The target was a bacterial DUF465 domain-containing protein: MSETGHDLHSLFPGQGPALHALKLQDAHFRTLAEQHHDVTLEIQRIEDGLVAASDQRVEALKKQRLQLLDEVAALVAAHEAA

The starting binder was a nanobody: QVQLVESGGGLVQPGGSLRLSCAASGSVSRFFRTGWYRQAPGEQRESVASMLGNWLPDYADSVKGRFTISRDNAKNTVALQMNSLKPEDTAVYYCHAEDESRSSPVDYWGQGTQVTVSS

A model of the two together, with the target as the first chain:
Amino acid sequence: MSETGHDLHSLFPGQGPALHALKLQDAHFRTLAEQHHDVTLEIQRIEDGLVAASDQRVEALKKQRLQLLDEVAALVAAHEAA
Amino acid sequence: QVQLVESGGGLVQPGGSLRLSCAASGSVSRFFRTGWYRQAPGEQRESVASMLGNWLPDYADSVKGRFTISRDNAKNTVALQMNSLKPEDTAVYYCHAEDESRSSPVDYWGQGTQVTVSS
Repeated sequence: MSETGHDLHSLFPGQGPALHALKLQDAHFRTLAEQHHDVTLEIQRIEDGLVAASDQRVEALKKQRLQLLDEVAALVAAHEAA
Repeated sequence: QVQLVESGGGLVQPGGSLRLSCAASGSVSRFFRTGWYRQAPGEQRESVASMLGNWLPDYADSVKGRFTISRDNAKNTVALQMNSLKPEDTAVYYCHAEDESRSSPVDYWGQGTQVTVSS
């Protein structure tokens, strides 16, 4: 299930082969990708007005999304170096 | 269809603990958000704790540090550990789940379980 405008392929341009390989080979990557999807969709639902949330809640979700992205970036970098 | 069944409610003294459990059955592959709401007589139903996916909890300020939400994906259950209970926690507690539809989320509710905190 792809996220509109915030999917991992859009966030790591030109690194599709690494993302694909990690998806097949790395259980930790699959967990991070699912968690990133969860947070991204929740933020989108809030921004679309489907779910009410405080500003503090939205900020926390966006920080969580950035933390997950940093972890994914580390896995992609490690894969590229190998 | 999807059914949510709560258990674990009861009468407890202030300072005590209860563990609520909610079992989900039916043909739903994955809930996007699950959680617990409560309603005291004459009050509106309020969110107590929720979990996004199977990993990210969120709590009402009134219960932070005292309540813990958890999921057991193998048993398709969600639990609420309630510690340091206070009389103001007295309410009917409802299990809640939502699918991951972006445009028209479908939500499911249990029938509720009574929690009474009184000496």

The site lay mostly on target helices, with acidic Glu34, Asp38 and Glu42, basic Arg45 and Arg57, and nonpolar Val39, Leu41 and Leu68. Numbering runs sequentially along each chain, without an antibody scheme. All structures and affinity changes here were computed, and only experiments could confirm them.

We began with E98Y and R102Y in the binder's CDR3, where Glu98 formed a salt bridge with target Arg45, and Arg102 paired with target Asp48 while resting against Leu41 and Gln44. This mutant was expected to reduce affinity sharply. It had no reliable binding pose, perhaps because neutral tyrosines could replace neither charge pair.

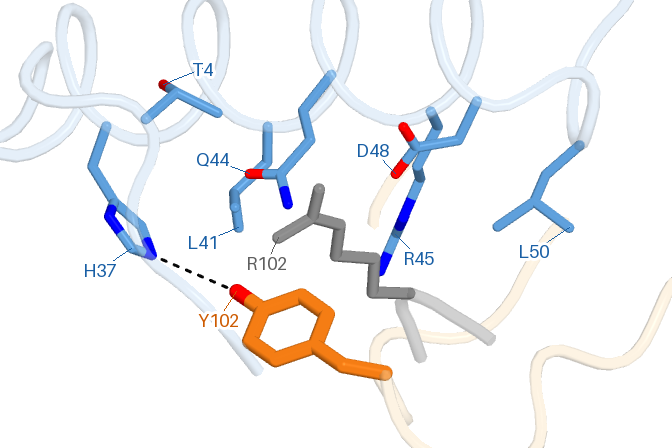
R102Y near target Leu41, Gln44 and Asp48, with the old side chain gray, the new one orange and target residues blue. Here and below, any dashes link polar atoms that lie close in one sampled model; some don't hold up in repeat predictions, and the text doesn't count them.

Next came F32H in CDR1 and S101P in CDR3. Phe32 lay against target Asp38, Leu41, Glu42 and Arg45, while Ser101 only grazed Arg45. The pair was expected to enhance affinity and became the best design so far. His32 kept the packing and added a hydrogen bond to Glu42; Pro101 stayed peripheral, and binder Glu98 now sat near the like-charged Glu42. A polar ring plausibly suited this acidic surface, though proline may also have helped by stiffening the loop.

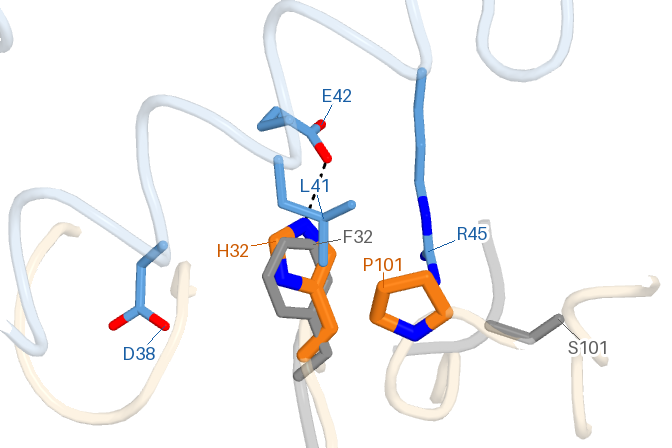
F32H and S101P beside target Asp38, Leu41, Glu42 and Arg45.

On that background, R33S changed the binder's salt-bridge partner for target Glu42, and L52V shortened a CDR2 leucine lying against target Asp38, Val39 and Glu42. A large reduction in affinity was expected. Ser33 made no lasting contact and Val52 no longer reached Val39, so either loss could have been responsible.

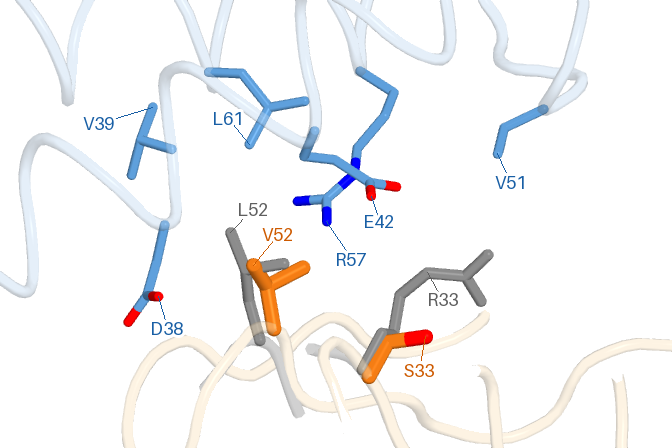
L52V and R33S with target Asp38, Val39 and Glu42.

W55Y and L56Y both fell in CDR2. Trp55 covered target Gln35, Val39, Gln64 and Leu68 and hydrogen-bonded to Asp38, whereas Leu56 just brushed Val39, Leu61 and Gln64. Together they were expected to reduce affinity greatly. No dependable pose emerged; tyrosine may have been a poor substitute for the broad indole, though its neighbor changed too.

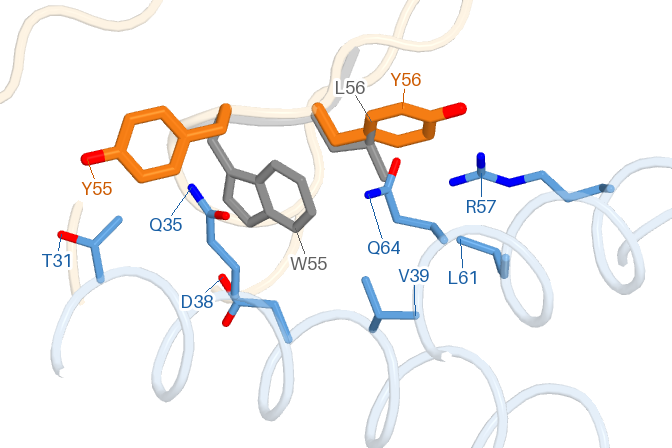
W55Y and L56Y laid onto the earlier design's pose, near target Gln35, Asp38, Val39 and Gln64.

R30Y replaced the CDR1 arginine bridging target Glu34 and Asp38, and D58L replaced the CDR2 aspartate paired with target Arg57. Affinity was expected to fall steeply. The binder's placement became uncertain, possibly because charge pairs at separate ends of the site had gone together.

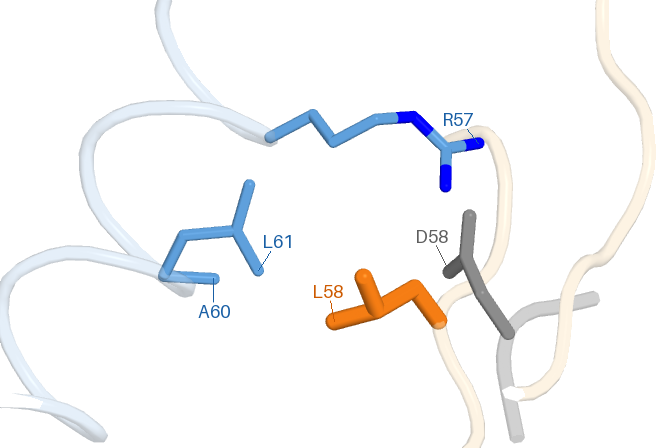
D58L near target Arg57, Ala60 and Leu61.

The following mutant combined G53L, at a CDR2 glycine skimming target Asp38, with D58E, at the partner of target Arg57. It was expected to reduce affinity substantially. Its pose was unresolved. The charge at 58 survived, so I would suspect the longer reach of glutamate or crowding by leucine.

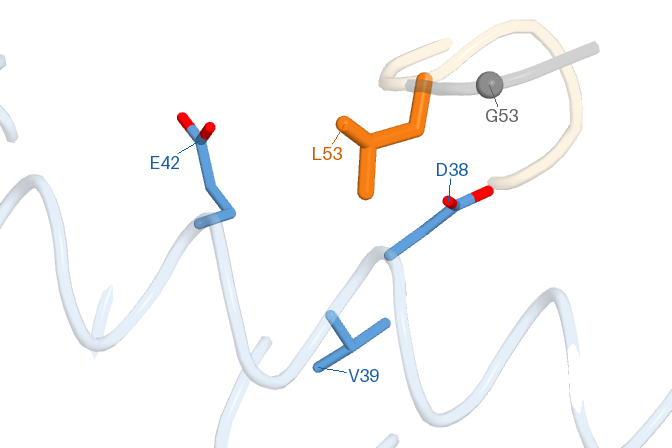
G53L beside target Asp38, Val39 and Glu42.

In CDR3 we then had E100V and P105S. Glu100 hydrogen-bonded to target His37 but sat near the like-charged Asp38, and Pro105 lightly touched target Arg45 and Leu50. These replacements were expected to enhance affinity, and both were carried forward in the best design so far. Val100 packed against Leu41 and Arg45, while Ser105 only grazed Arg45. Binder Glu98 was no longer close to Glu42, although Arg33 neared Arg45, and His32 and Asp99 lost their contacts with that target arginine. Trading repulsion for nonpolar packing was a plausible benefit, but neither replacement was tested alone.

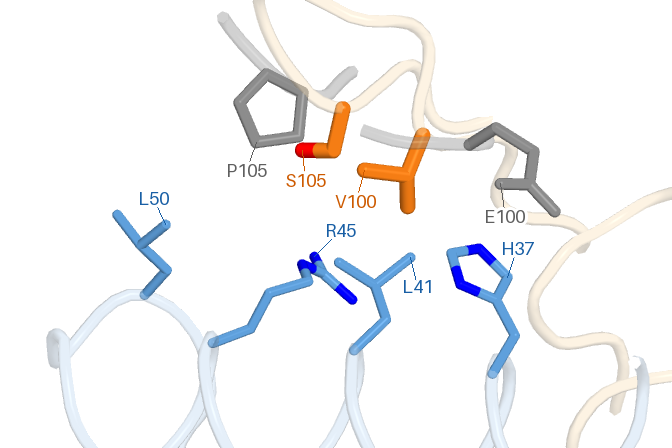
E100V and P105S with target His37, Leu41, Arg45 and Leu50.

R33K and L56V were conservative replacements of the arginine paired with target Glu42 and the leucine skirting target Val39, Leu61 and Gln64. The mutant was expected to reduce affinity markedly. Lys33 kept the salt bridge and Val56 remained marginal. Binder His32 gained a hydrogen bond to target Arg45, while Trp55 lost its bond to Asp38. That loss may have mattered, but the contacts hardly explained so large a drop.

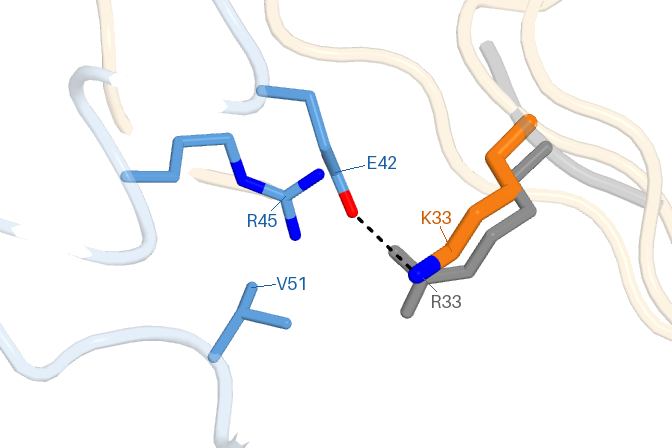
R33K with target Glu42, Arg45 and Val51.

L56V returned with D58N, altering the same lightly engaged leucine and the aspartate bridging to target Arg57. The expectation was a severe reduction in affinity. No convincing pose was found. Asparagine preserved size but not charge, which may have counted, though Val56 could have contributed as well.

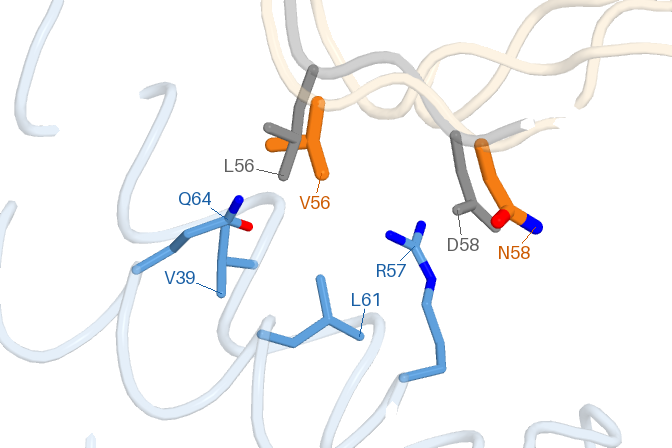
L56V and D58N near target Val39, Arg57, Leu61 and Gln64.

L56Y and S105N changed two fringe positions, Leu56 by target Val39, Leu61 and Gln64, and Ser105 by target Arg45. They were expected to reduce affinity considerably. Tyr56 packed on Val39 and Gln64 and made a backbone hydrogen bond to Arg57, while Asn105 stayed marginal. Binder Leu52, however, lost Val39, suggesting that the new contacts came at a neighbor's expense.

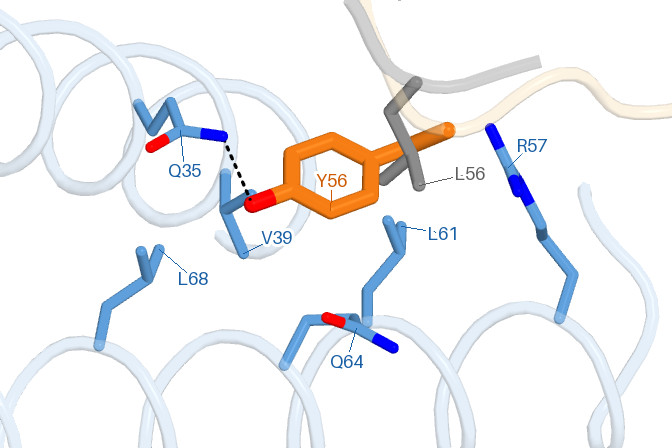
L56Y among target Val39, Arg57, Leu61 and Gln64.

With R30S and L52N, small polar residues replaced the arginine spanning target Glu34 and Asp38 and the leucine covering target Asp38, Val39 and Glu42. Much lower affinity was expected. The complex could not be modelled reliably, perhaps because both charge pairing and nonpolar cover were removed.

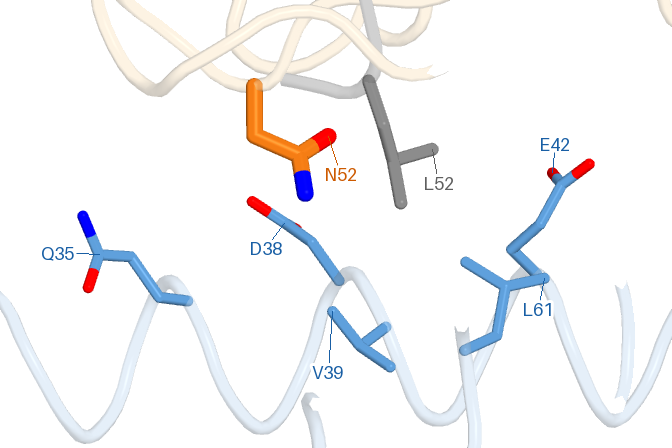
L52N near target Asp38, Val39 and Glu42.

H32F and R33G addressed the binder's contacts with target Glu42, a hydrogen bond from His32 and a salt bridge from Arg33. This combination was expected to reduce affinity heavily. It yielded no settled pose. Phenylalanine had been accommodated in the starting design, which cast suspicion on Gly33, or on losing both polar contacts at once.

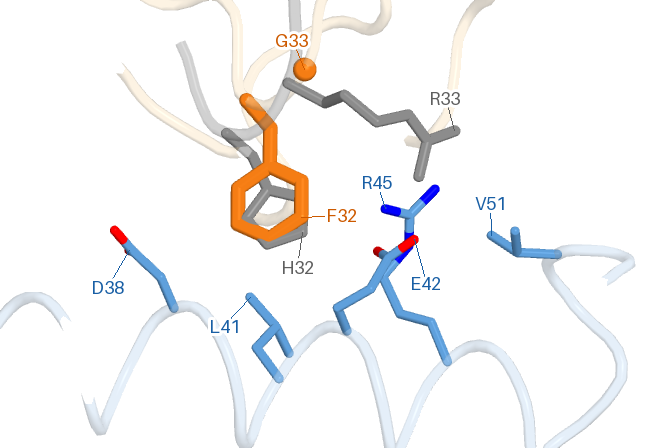
H32F and R33G with target Asp38, Leu41, Glu42 and Arg45.

Another mutant put tyrosines at Arg30, the partner of target Glu34 and Asp38, and Ser105, at the edge of target Arg45. R30Y with S105Y was expected to reduce affinity. Tyr30 retained only a hydrogen bond to Asp38, and Tyr105 packed on Arg45. Binder His32 gained a hydrogen bond to Arg45, while Glu98 again approached target Glu42. The added contacts apparently did not repay the lost salt bridges and renewed repulsion.

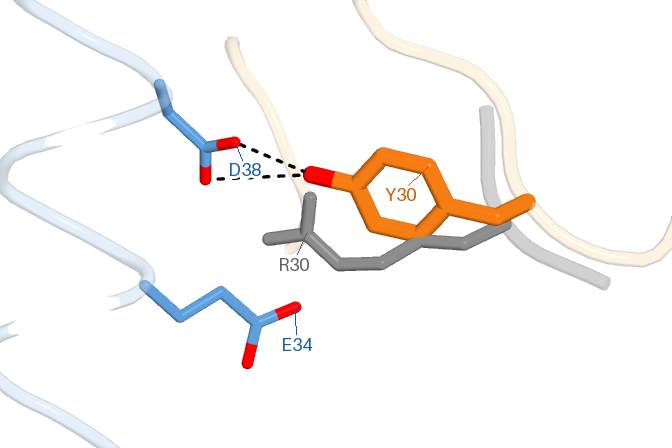
R30Y beside target Glu34 and Asp38.

L52I reshaped the leucine on target Asp38, Val39 and Glu42, while S105D placed an acid where serine had brushed target Arg45. Here a major reduction in affinity was expected. Asp105 did form a salt bridge with Arg45, but Ile52, like valine earlier, missed Val39. Branching close to the backbone may have suited this spot poorly, though the aspartate could also have carried a cost.

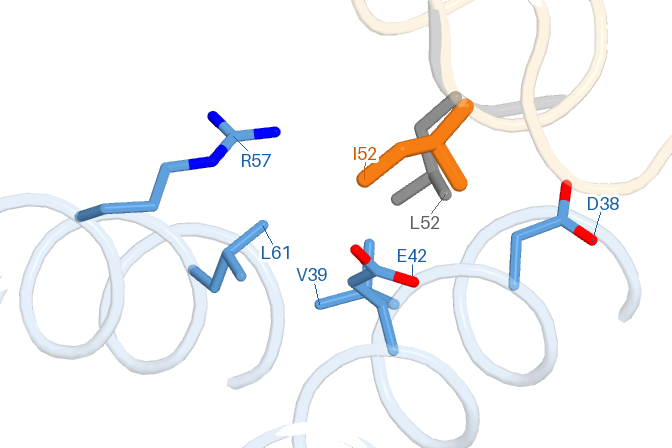
L52I with target Asp38, Val39 and Glu42.

R30Y was then paired with E98Y, changing the binder's salt bridges to target Glu34 and Asp38 and to target Arg45. The mutant was expected to reduce affinity strongly. Tyr30 hydrogen-bonded to Asp38, and Tyr98 packed against and hydrogen-bonded to Arg45. The drop exceeded that of R30Y with S105Y, hinting that a neutral contact could not stand in for the charge of Glu98.

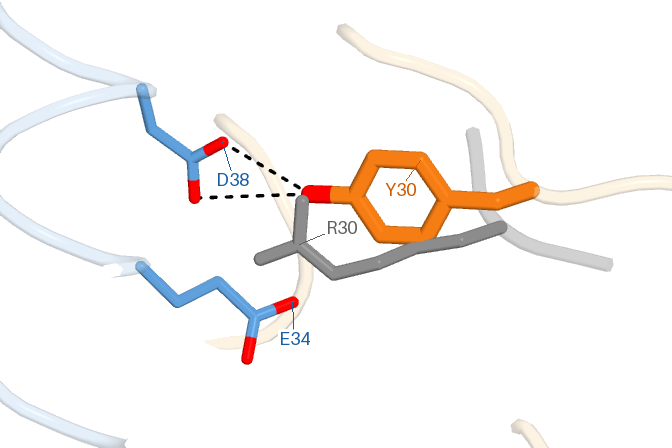
R30Y near target Glu34 and Asp38.

W55L and E98F altered the tryptophan spread over target Gln35, Val39, Gln64 and Leu68 and the glutamate paired with target Arg45. Affinity was expected to drop a long way. No credible pose remained. Leucine offered less surface and no side-chain hydrogen bond, and phenylalanine no charge, so either might have been the cause.

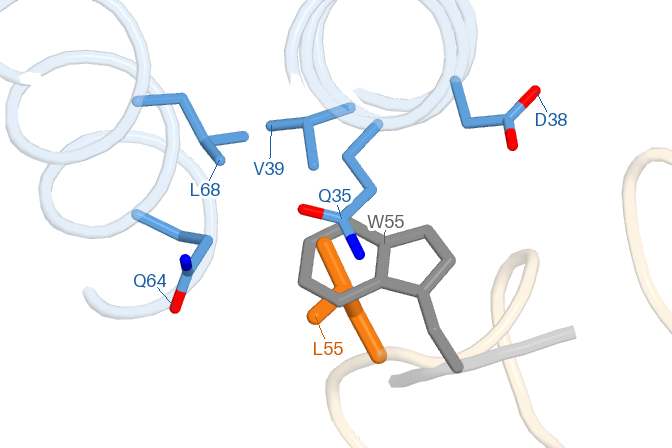
W55L with target Gln35, Asp38, Val39, Gln64 and Leu68.

R30E reversed the charge facing target Glu34 and Asp38, and G53L enlarged the glycine beside that same Asp38. A steep reduction in affinity was expected. The pose was indeterminate; an acid facing acids would likely be repelled, and leucine may have lacked room.

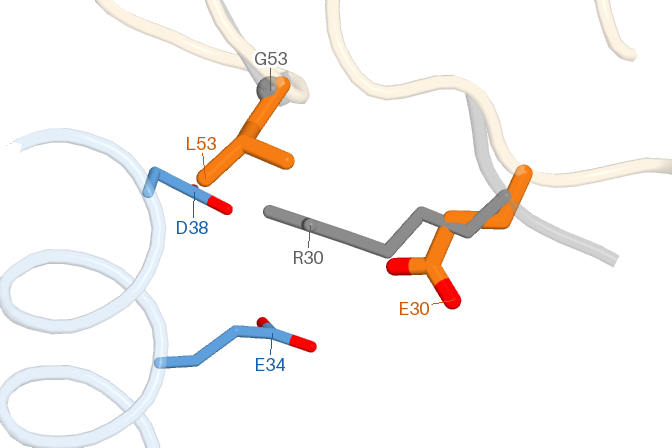
R30E and G53L laid onto the earlier design's pose, by target Glu34 and Asp38.

G53I and S105L introduced nonpolar bulk where glycine had skimmed target Asp38 and serine had skimmed target Arg45. They were expected to reduce affinity drastically. Again there was no trustworthy pose. Since position 105 had held a larger tyrosine with the complex intact, crowding at 53 seemed the likelier explanation.

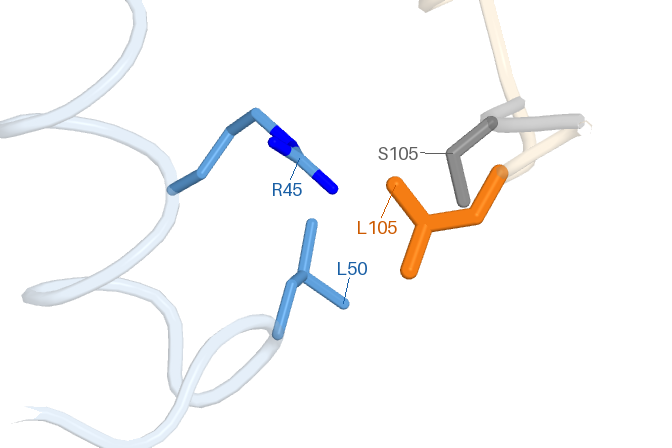
S105L laid onto the earlier design's pose, near target Arg45 and Leu50.

L52W enlarged the leucine against target Asp38, Val39 and Glu42, while L56A trimmed the one bordering target Val39, Leu61 and Gln64. This mutant was expected to reduce affinity by a wide margin. It could not be placed with confidence. Tryptophan may have overfilled its space, or Leu56 may have supported the loop despite its light contacts.

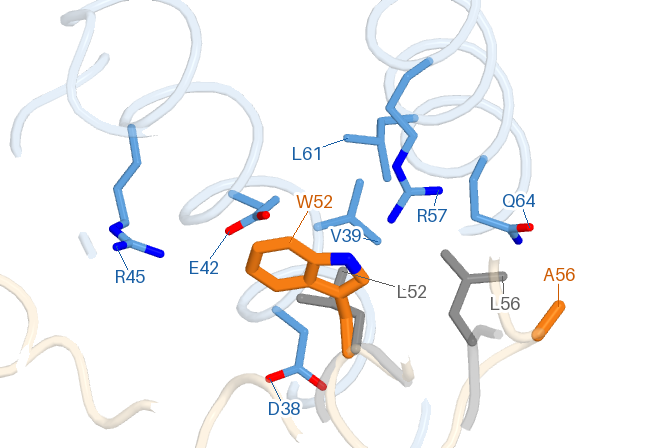
L52W and L56A laid onto the earlier design's pose, near target Val39, Glu42, Leu61 and Gln64.

The best design overall carried F32H, S101P, E100V and P105S. It was expected to enhance affinity greatly over the start, and its interface was modelled with moderate confidence.

Its sequence was: QVQLVESGGGLVQPGGSLRLSCAASGSVSRFHRTGWYRQAPGEQRESVASMLGNWLPDYADSVKGRFTISRDNAKNTVALQMNSLKPEDTAVYYCHAEDVPRSSSVDYWGQGTQVTVSS

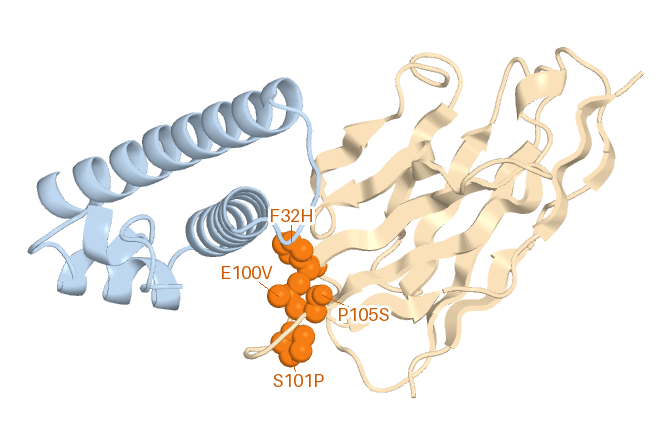
The final complex, with the target pale blue, the binder pale orange and side chains differing from the start as orange spheres.

So what did this target want? With the caution that replacements always came in pairs, the predictions favored matched charges: binder Arg30 against target Glu34 and Asp38, Arg33 against Glu42, Asp58 against Arg57, and Glu98 against Arg45. They favored a hydrogen-bonding ring, His32, over target Asp38, Leu41 and Glu42, and a small nonpolar Val100 against Leu41 and Arg45. In CDR2 they preferred Leu52 reaching target Val39, and the broad Trp55 covering Gln35, Val39, Gln64 and Leu68 while bonding to Asp38.

The predictions argued against neutralizing those charge pairs, placing acids near target Asp38, adding bulk at binder Gly53, or disturbing Leu56. Even close substitutes, such as lysine at 33, isoleucine at 52 and glutamate at 58, appeared only in mutants expected to bind much more weakly, and extra contacts at binder positions 56 or 105 never sufficed to raise predicted affinity.